Mutations at the Interface of a Minibinder and a DUF3237 Family Protein

The target is a DUF3237 family protein from Bacillales, and the sequence used may be one domain of it.

Target sequence: MPKLLYKISGRFVKIDEIGNIPGGERKNFHFMGDCEGEQLKGTLRGVDYALTKDGTVHIHIHELFTTDQGEKITIERNGHSLPSEDPDMILLEGTGRAGTGSSRLAWLNEVPIVWKAWINRKDVHFSAEVYHS

Starting binder sequence, the first parent sequence: MSLIKQIRRFALAFYAVEFADDEDREENNEELIEILEDLAETSGNAEQFEELIEAVRNGIFDFETEELYERLRSALIERAKEEEQ

Co-folded model of the target and the binder:
């Protein structure tokens, strides 16, 4: 049963418009946010190397989560967009893995994660929830 | 505002300046400098904060600037831990 690890209140800070390449339309979304969870509190920054093909956005994210205690966690996430009933909302879901040298958080090295996110097309802000699968 | 929240603001403001488009650079720089000025007055390490402010004003975001940022952030985190005791 999935357990919530943390929520992200984030925003996009830069977009690299690469354009059409073999395989789809490429954009790199640079983002950052605040994270709140029972054991995982802090900030993160990351880049989504997004590829849009046939109406689906394919997600590949590298993140650095820094806890309020200064512990560093590298996170890699992959995912895709879902059909949305609200034309202004992009719904995302996927999987991922975390890694850290922190003794307190070493259990993160052993668990796969799943995640979902909500992005309003008219806003630079997004929300996400990250779960222990 | 608690010290933890100030540290989070510092981190997010620094990242925003580091990756700012030309259009947003002046506004992002001003916000980061205000945060740094507040921290310089209240936290110690005033000389190092002033050094970072000067780097931001001159648009210098190289390896040395990144190391200075990390050192200051780590010092603030250690201070925050001490205040909870």
């Amino acid at each position: 049963m999935p357990k919530l690890l943390y929520k992200i209140s984030g925003r996009f800070v830069k977009i690299d418009e690469i354009g059409n390449i073999p395989g789809g339309e490429r954009k790199n979304f640079h983002f950052m946010g605040d994270c709140e969870g029972e054991q995982l509190k802090g900030t993160l920054r990351g880049v989504d190397y997004a590829l849009t093909k046939d109406g689906t956005v394919h997600i590949h994210i590298h993140e650095l989560f820094t806890t309020d205690q200064g512990e560093k966690i590298t996170i890699e996430r992959n995912g895709h967009s879902l059909p949305s009933e609200d034309p202004d909302m992009i719904l995302l879901e996927g999987t991922g893995r975390a890694g850290t040298g922190s003794s307190r958080l070493a259990w993160l090295n052993e668990v796969p994660i799943v995640w979902k996110a909500w992005i309003n097309r008219k806003d630079v802000h997004f929300s996400a929830e990250v779960y222990h699968s | 505002m608690s010290l933890i929240k100030q540290i989070r603001r510092f981190a997010l403001a620094f990242y925003a300046v580091e990756f700012a488009d030309d259009e947003d650079r002046e506004e992002n720089n001003e916000e980061l400098i205000e945060i740094l000025e507040d921290l310089a007055e209240t936290s110690g390490n005033a000389e190092q904060f002033e050094e970072l402010i000067e780097a931001v004003r001159n648009g210098i975001f190289d390896f040395e600037t990144e190391e200075l940022y990390e050192r200051l952030r780590s010092a603030l985190i250690e201070r925050a831990k001490e205040e909870e005791q």

The structures and the binding effects described here were all computed rather than measured, and any of them could be mistaken.

1. The first mutant carried a single mutation in helix 4 of the binder, Lys81 to Ile. It was predicted to be neutral, so the parent sequence stayed as it was. In the parent, Lys81 lay against target Gln69 and its side chain made a hydrogen bond to that residue's backbone. Ile81 lost the hydrogen bond but still rested against Gln69. The retained contact probably made up for the lost polar one, which suggests that this hydrogen bond was worth little.

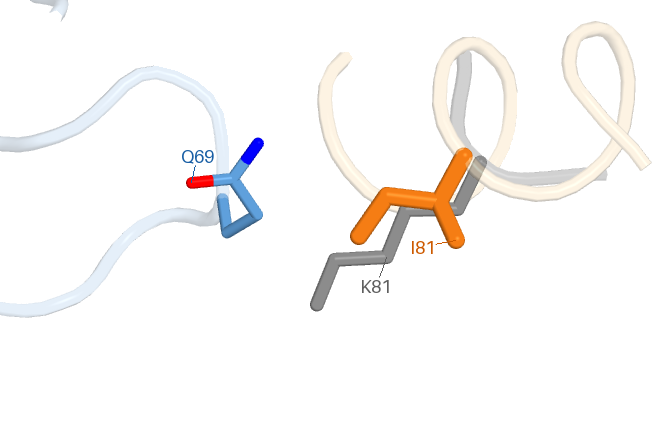
Lys81 to Ile beside target Gln69, with the old side chain in gray, the new one in orange and the target's residues in blue. The close-ups each come from a single predicted structure, whose polar contacts are dashed; the text follows the consensus of the predictions, so the two can differ.

2. The next mutant combined Leu12 to Ile and Tyr15 to Asp, both in helix 1, with Glu70 to Lys in helix 4. Predicted binding was greatly reduced, and the parent sequence was kept. In the parent, Leu12 sat against target Met32, Gly33 and Thr43. Tyr15 covered Met32 and Arg45 and made a hydrogen bond to the backbone of Gly46, while Glu70 formed a salt bridge with target Lys72. The mutant's position on the target could not be modelled reliably, so its new contacts cannot be read. One likely problem is that Lys70 would bring a positive charge towards Lys72, but the three mutations were not separated and the blame cannot be assigned.

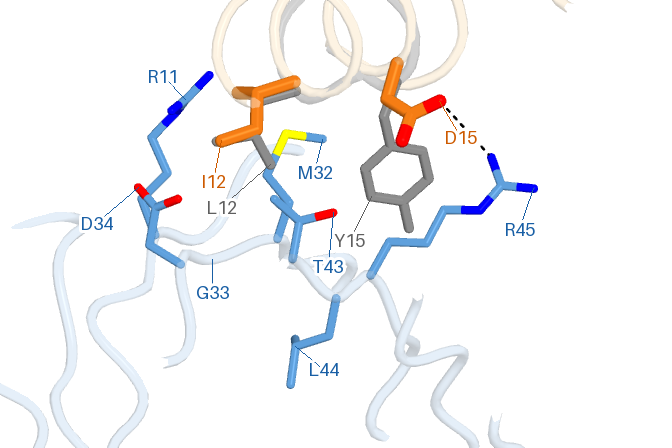
Leu12 to Ile and Tyr15 to Asp, with target residues Arg11, Met32, Gly33, Asp34, Thr43, Leu44 and Arg45.

3. Phe19 to Ile, in helix 1, was tested alone. The modelled interaction got stronger, by a plain margin, and this mutant became the new parent sequence. Phe19 had touched only His30 of the target. Ile19 kept that contact and added Val13 and Lys14, although Ile77 in helix 4 lost its contact with target Gly70. The smaller aliphatic side chain probably suited the neighborhood of Val13 better than the aromatic ring did.

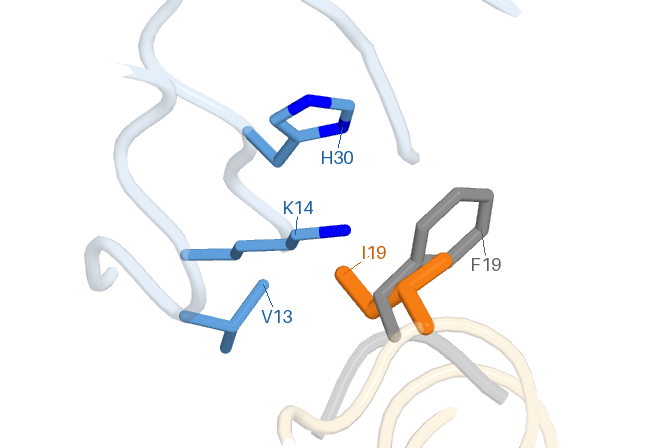
Phe19 to Ile, with target residues Val13, Lys14 and His30.

4. With Ile19 in place, the following mutant changed Leu12 to Ser in helix 1. This was predicted to be deleterious, and the parent sequence did not change. Leu12 had been in contact with target Met32, Gly33 and Thr43, whereas Ser12 kept only a slight touch on Met32. Nearby, Arg8 of the binder also lost its salt bridge with target Asp34. A short polar side chain is a poor replacement for leucine against methionine, which probably explains much of the loss.

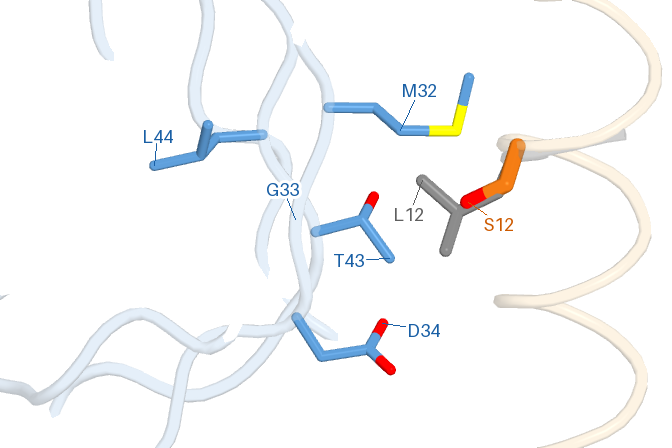
Leu12 to Ser, with target residues Met32, Gly33, Asp34, Thr43 and Leu44.

5. Another single mutation in helix 1 was Arg8 to Leu. Predicted binding fell sharply, and the parent sequence was retained. Arg8 had formed salt bridges with three acidic target residues, Asp34, Glu36 and Asp68, and had also lain against Gly42 and Thr43. The model gave no dependable placement for the mutant. Leucine is close to arginine in neither charge nor reach, and leaving three acidic residues without a positive partner is the likely reason for the large effect.

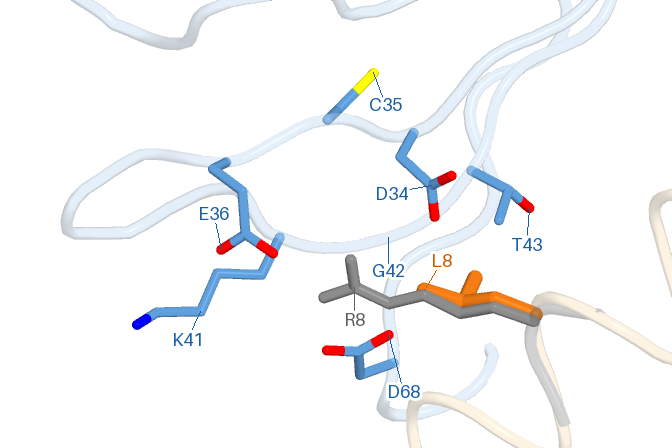
Arg8 to Leu, laid onto the earlier design's pose, with target residues Asp34, Cys35, Glu36, Lys41, Gly42, Thr43 and Asp68.

6. Three mutations were then made together: Ile4 to Thr in helix 1, Asn28 to Glu in helix 2 and Lys81 to Ile in helix 4. The combination was predicted to be beneficial, again by a plain margin, and it became the new parent sequence. Thr4 kept the contact that Ile4 had made with target Asp68. Asn28 had made no steady contact, but Glu28 formed a salt bridge with target Arg11. Ile81 stayed against Gln69 without the hydrogen bond of Lys81. The new pairing of opposite charges is a plausible source of the gain, but it was not isolated. Lys81 to Ile had been neutral alone in the first parent.

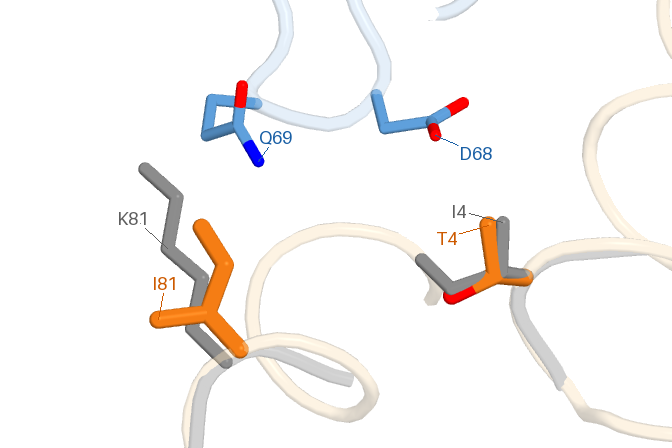
Ile4 to Thr and Lys81 to Ile, with target residues Asp68 and Gln69.

7. Glu30 to Gly, in helix 2, was tested next in the updated parent. Predicted binding was unchanged, and the mutation was not carried forward. Neither Glu30 nor Gly30 made a steady contact with the target. The neutral result probably reflects that distance: a side chain that does not meet the target has little direct influence on binding.

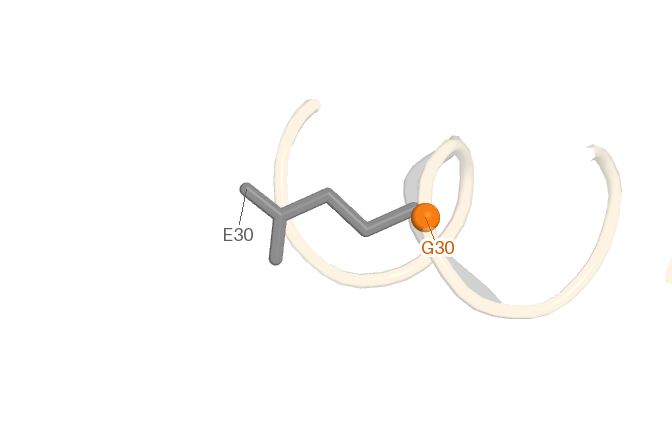
Glu30 to Gly, with no target residue close enough to be drawn.

8. At position 19 in helix 1, Ile was replaced by Gly. The modelled interaction got weaker, and the parent sequence kept its isoleucine. Ile19 had been resting against target Val13 and His30, while Gly19 made only faint contact with Val13 and Lys14. Leu12 also lost its contact with Gly33. Two hydrogen bonds appeared elsewhere, from Tyr15 to the backbone of Gly46 and from Arg73 to Thr43, but they did not rescue the mutant. Glycine has no side chain to fill the space, and that is the simplest explanation.

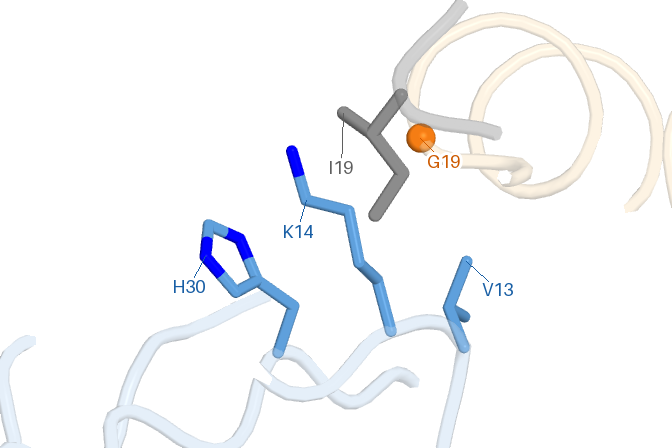
Ile19 to Gly, with target residues Val13, Lys14 and His30.

9. The next mutant placed a charge in a binder loop, through Ile60 to Glu. It was predicted to be neutral, and the parent sequence remained in use. Position 60 had no steady contact with the target before or after the mutation. Even a change from a greasy to a negatively charged side chain apparently matters little to binding where the target is out of reach.

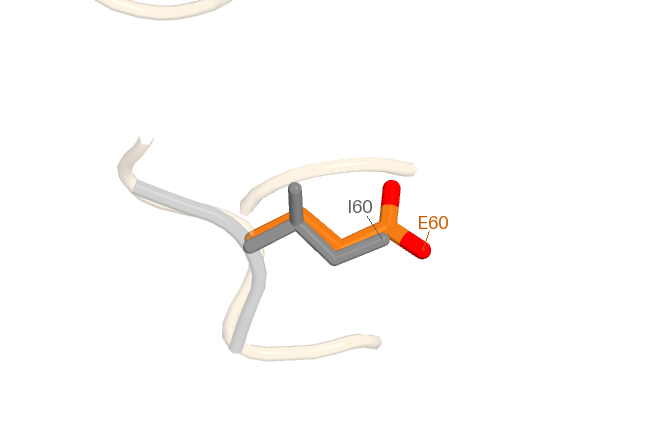
Ile60 to Glu, with no target residue close enough to be drawn.

10. Tyr15 to Phe, in helix 1, removed only a hydroxyl group. Predicted binding was about the same, so the parent sequence was not replaced. Tyr15 and Phe15 both lay against target Met32 and Arg45, and Ile19 gained a contact with Lys14. The aromatic ring probably does most of the work here, since losing the hydroxyl cost nothing noticeable.

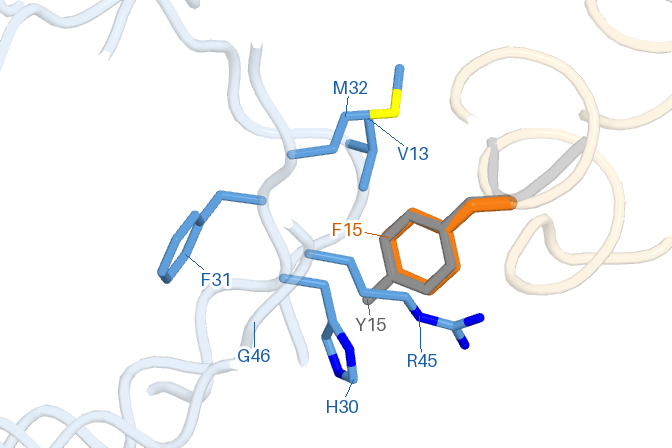
Tyr15 to Phe, with target residues Val13, His30, Phe31, Met32, Arg45 and Gly46.

11. Position 19 was tested again, this time with Ile19 to Glu. The mutation was predicted to be deleterious, and the parent sequence stood. Ile19 had contacted target Val13 and His30. Glu19 still touched Val13, formed a salt bridge with Lys14 and made a hydrogen bond to His30. On paper this looks like a richer set of contacts, yet the prediction was worse. Placing a charged group beside Val13 probably cost more than the polar contacts returned.

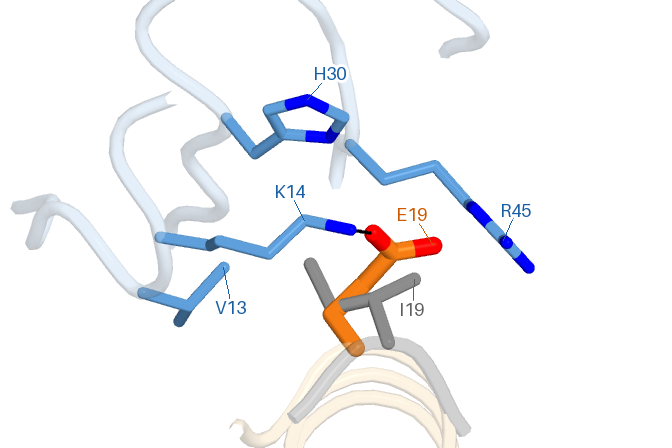
Ile19 to Glu, with target residues Val13, Lys14, His30 and Arg45.

12. A triple mutant joined Tyr15 to Phe and Ile19 to Gly in helix 1 with Glu78 to Ala in helix 4. Predicted binding was reduced, and none of the three was adopted. Phe15 kept the contacts of Tyr15 with target Met32 and Arg45 and added Val13. Gly19 only grazed Val13 and Lys14, where Ile19 had been held against Val13 and His30. Position 78 did not meet the target in either version, and Glu70 regained a salt bridge with Lys72. Losing the isoleucine side chain is the likely cause, because Ile19 to Gly was harmful alone and Tyr15 to Phe was neutral alone.

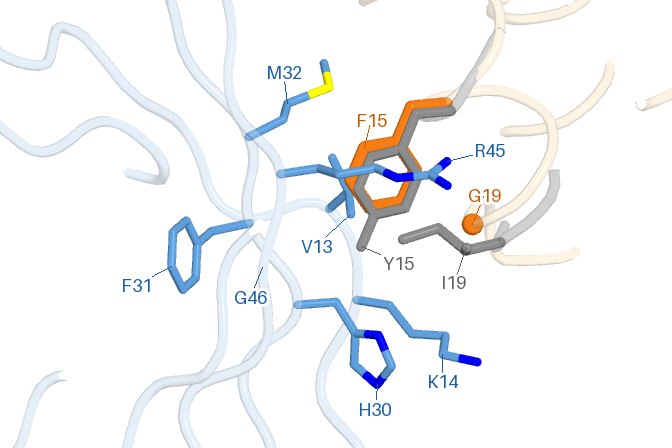
Tyr15 to Phe and Ile19 to Gly, with target residues Val13, Lys14, His30, Phe31, Met32, Arg45 and Gly46.

13. Here Arg8 to Phe and Tyr15 to Trp, in helix 1, were combined with Arg73 to Tyr in helix 4. The modelled interaction became far weaker, and the parent sequence was unchanged. Arg8 had its salt bridges with target Asp34, Glu36 and Asp68, Tyr15 covered Met32 and Arg45, and Arg73 lay against Thr66. No trustworthy placement was obtained for the mutant. Phenylalanine cannot answer the acidic cluster around position 8, which may account for much of the loss, but the other two mutations could have contributed.

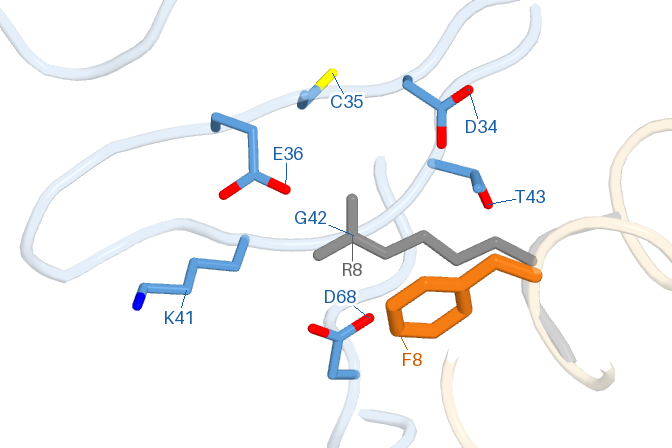
Arg8 to Phe, laid onto the earlier design's pose, with target residues Asp34, Cys35, Glu36, Lys41, Gly42, Thr43 and Asp68.

14. Glu28 to Tyr, in helix 2, was tested by itself. It was predicted to be neutral, and Glu28 stayed in the parent sequence. Glu28 had formed a salt bridge with target Arg11, whereas Tyr28 made only light contact with Arg11 and Val13. The salt bridge therefore seems to add little that tyrosine cannot replace, perhaps through those light contacts.

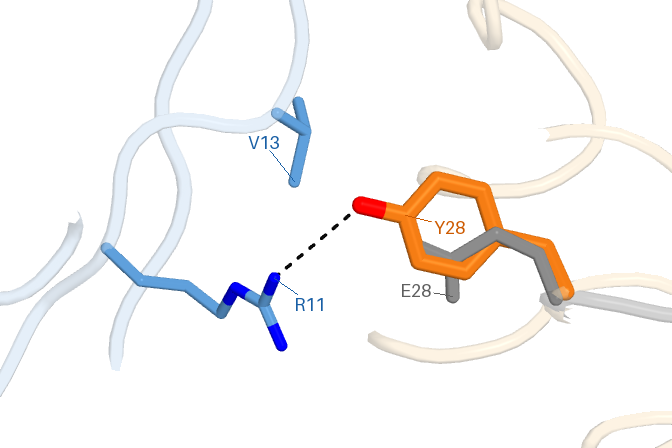
Glu28 to Tyr, with target residues Arg11 and Val13.

15. Lys5 to Glu, Leu12 to Val and Tyr15 to Ser were introduced together in helix 1. Predicted binding was strongly reduced, and the parent sequence was kept. Position 5 made no steady contact before or after. Val12 held on to target Met32 and Thr43 but lost Gly33. Ser15 still touched Met32 and Arg45 and gained a hydrogen bond to Arg45. Ile19 gained a contact with Met32, while Arg8 lost its salt bridge with Asp34. Shrinking two nonpolar contacts at once probably weakened the center of the interface, though the contact changes look modest for so large a drop, and the mutations were not separated.

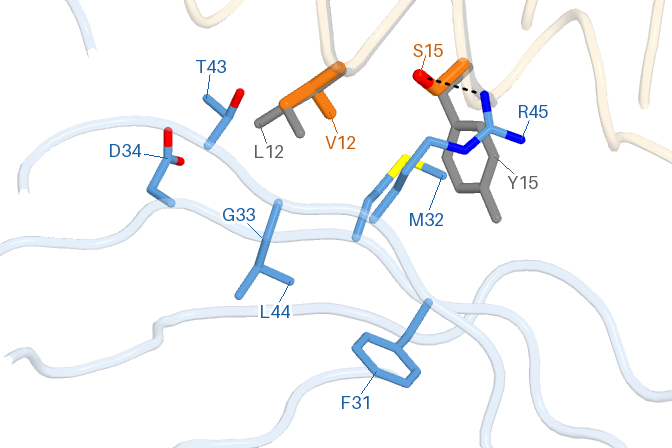
Leu12 to Val and Tyr15 to Ser, with target residues Phe31, Met32, Gly33, Asp34, Thr43, Leu44 and Arg45.

16. Arg8 to Tyr was a single mutation in helix 1. It was predicted to be highly deleterious, and arginine was retained. Arg8 had paired with target Asp34, Glu36 and Asp68 and had lain against Gly42 and Thr43. The tyrosine mutant had no reliable modelled position. Tyrosine is large and can form hydrogen bonds, but it carries no positive charge, and that is probably what the three acidic residues require.

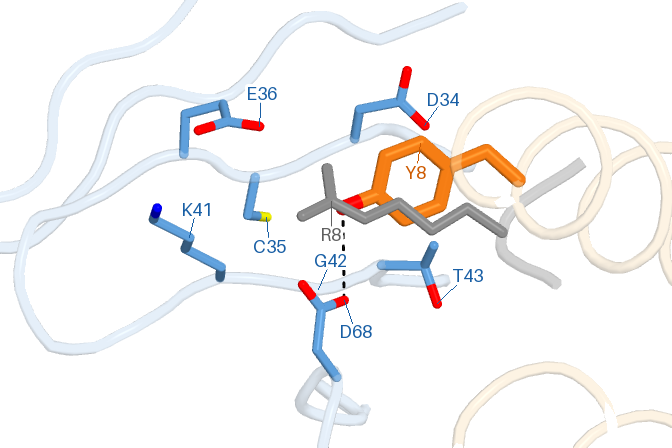
Arg8 to Tyr, with target residues Asp34, Cys35, Glu36, Lys41, Gly42, Thr43 and Asp68.

17. In helix 4, Arg73 was changed to Gln. Predicted binding was unchanged, and the parent sequence was left alone. Arg73 had rested against target Thr66, and Gln73 made no steady contact at all. That contact was probably a minor one at the edge of the interface, since its loss had no noticeable effect.

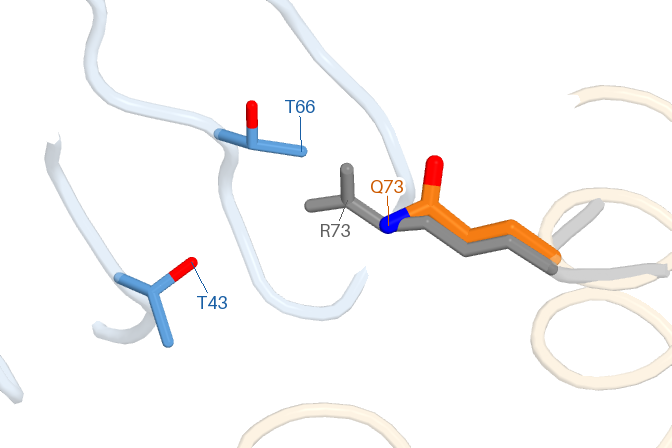
Arg73 to Gln, with target residues Thr43 and Thr66.

18. This mutant carried Arg8 to Lys, Ala11 to Gly and Tyr15 to Trp, all in helix 1. Predicted binding dropped by a large margin, and the parent sequence was not replaced. Arg8 had its three salt bridges, Ala11 brushed target Thr43, and Tyr15 lay against Met32 and Arg45. The mutant could not be placed with confidence. Lysine keeps the positive charge but has a smaller charged group that can make fewer hydrogen bonds, so it may not serve all three acidic residues. Ala11 to Gly or Tyr15 to Trp could also be responsible.

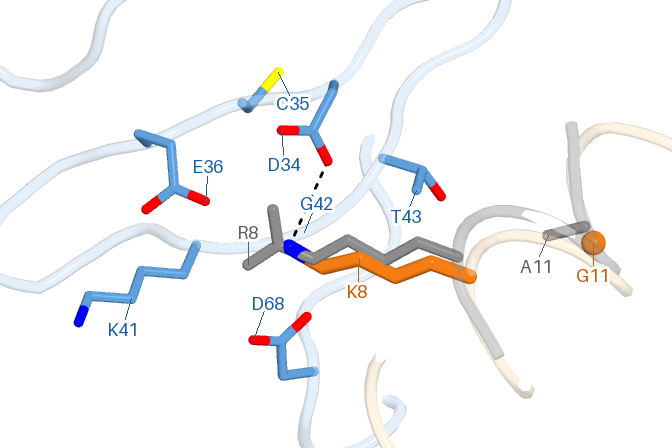
Arg8 to Lys and Ala11 to Gly, with target residues Asp34, Cys35, Glu36, Lys41, Gly42, Thr43 and Asp68.

The best design overall was the parent sequence produced by the sixth mutant. It differs from the starting sequence by Ile4 to Thr, Phe19 to Ile, Asn28 to Glu and Lys81 to Ile, and its predicted binding is far better than that of the start.

Final binder sequence: MSLTKQIRRFALAFYAVEIADDEDREEENEELIEILEDLAETSGNAEQFEELIEAVRNGIFDFETEELYERLRSALIERAIEEEQ

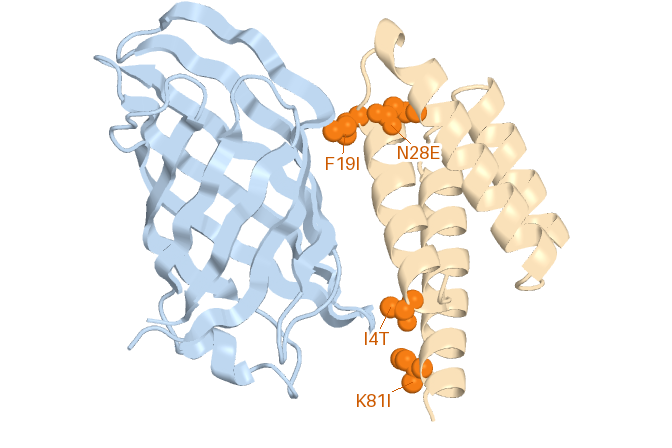
The whole final complex, with the target in pale blue, the binder in pale orange and the side chains that differ from the start as orange spheres.

What this target wants from a binder, as far as the predictions go, is a first helix that combines one well-placed positive charge with a nonpolar face. Position 8 is the most demanding. The predictions favor arginine there, facing target Asp34, Glu36 and Asp68. Leucine and tyrosine each failed badly alone, and phenylalanine and lysine appeared only in combinations that failed.

Position 12 favors leucine against Met32, Gly33 and Thr43. Serine was worse alone, while isoleucine and valine were seen only in poor combinations. Position 15 favors an aromatic ring over Met32 and Arg45, and tyrosine and phenylalanine were equivalent. Aspartate, serine and tryptophan remain doubtful there, since none was tested alone. Position 19 favors isoleucine beside Val13 and His30, ahead of phenylalanine, glycine and glutamate.

The edges are more forgiving. Position 28 accepted glutamate or tyrosine, position 73 accepted arginine or glutamine, and position 81 accepted lysine or isoleucine in the first parent. Threonine at position 4 came only as part of a beneficial group, so its own value is unknown. Positions 30 and 60 do not reach the target, and changing them made no difference to predicted binding.

The predictions therefore advise against removing the arginine at position 8, trimming the nonpolar side chains at positions 12 and 19, or judging a mutation by its count of polar contacts alone. Ile19 to Glu gained a salt bridge and a hydrogen bond and was still predicted to bind less well.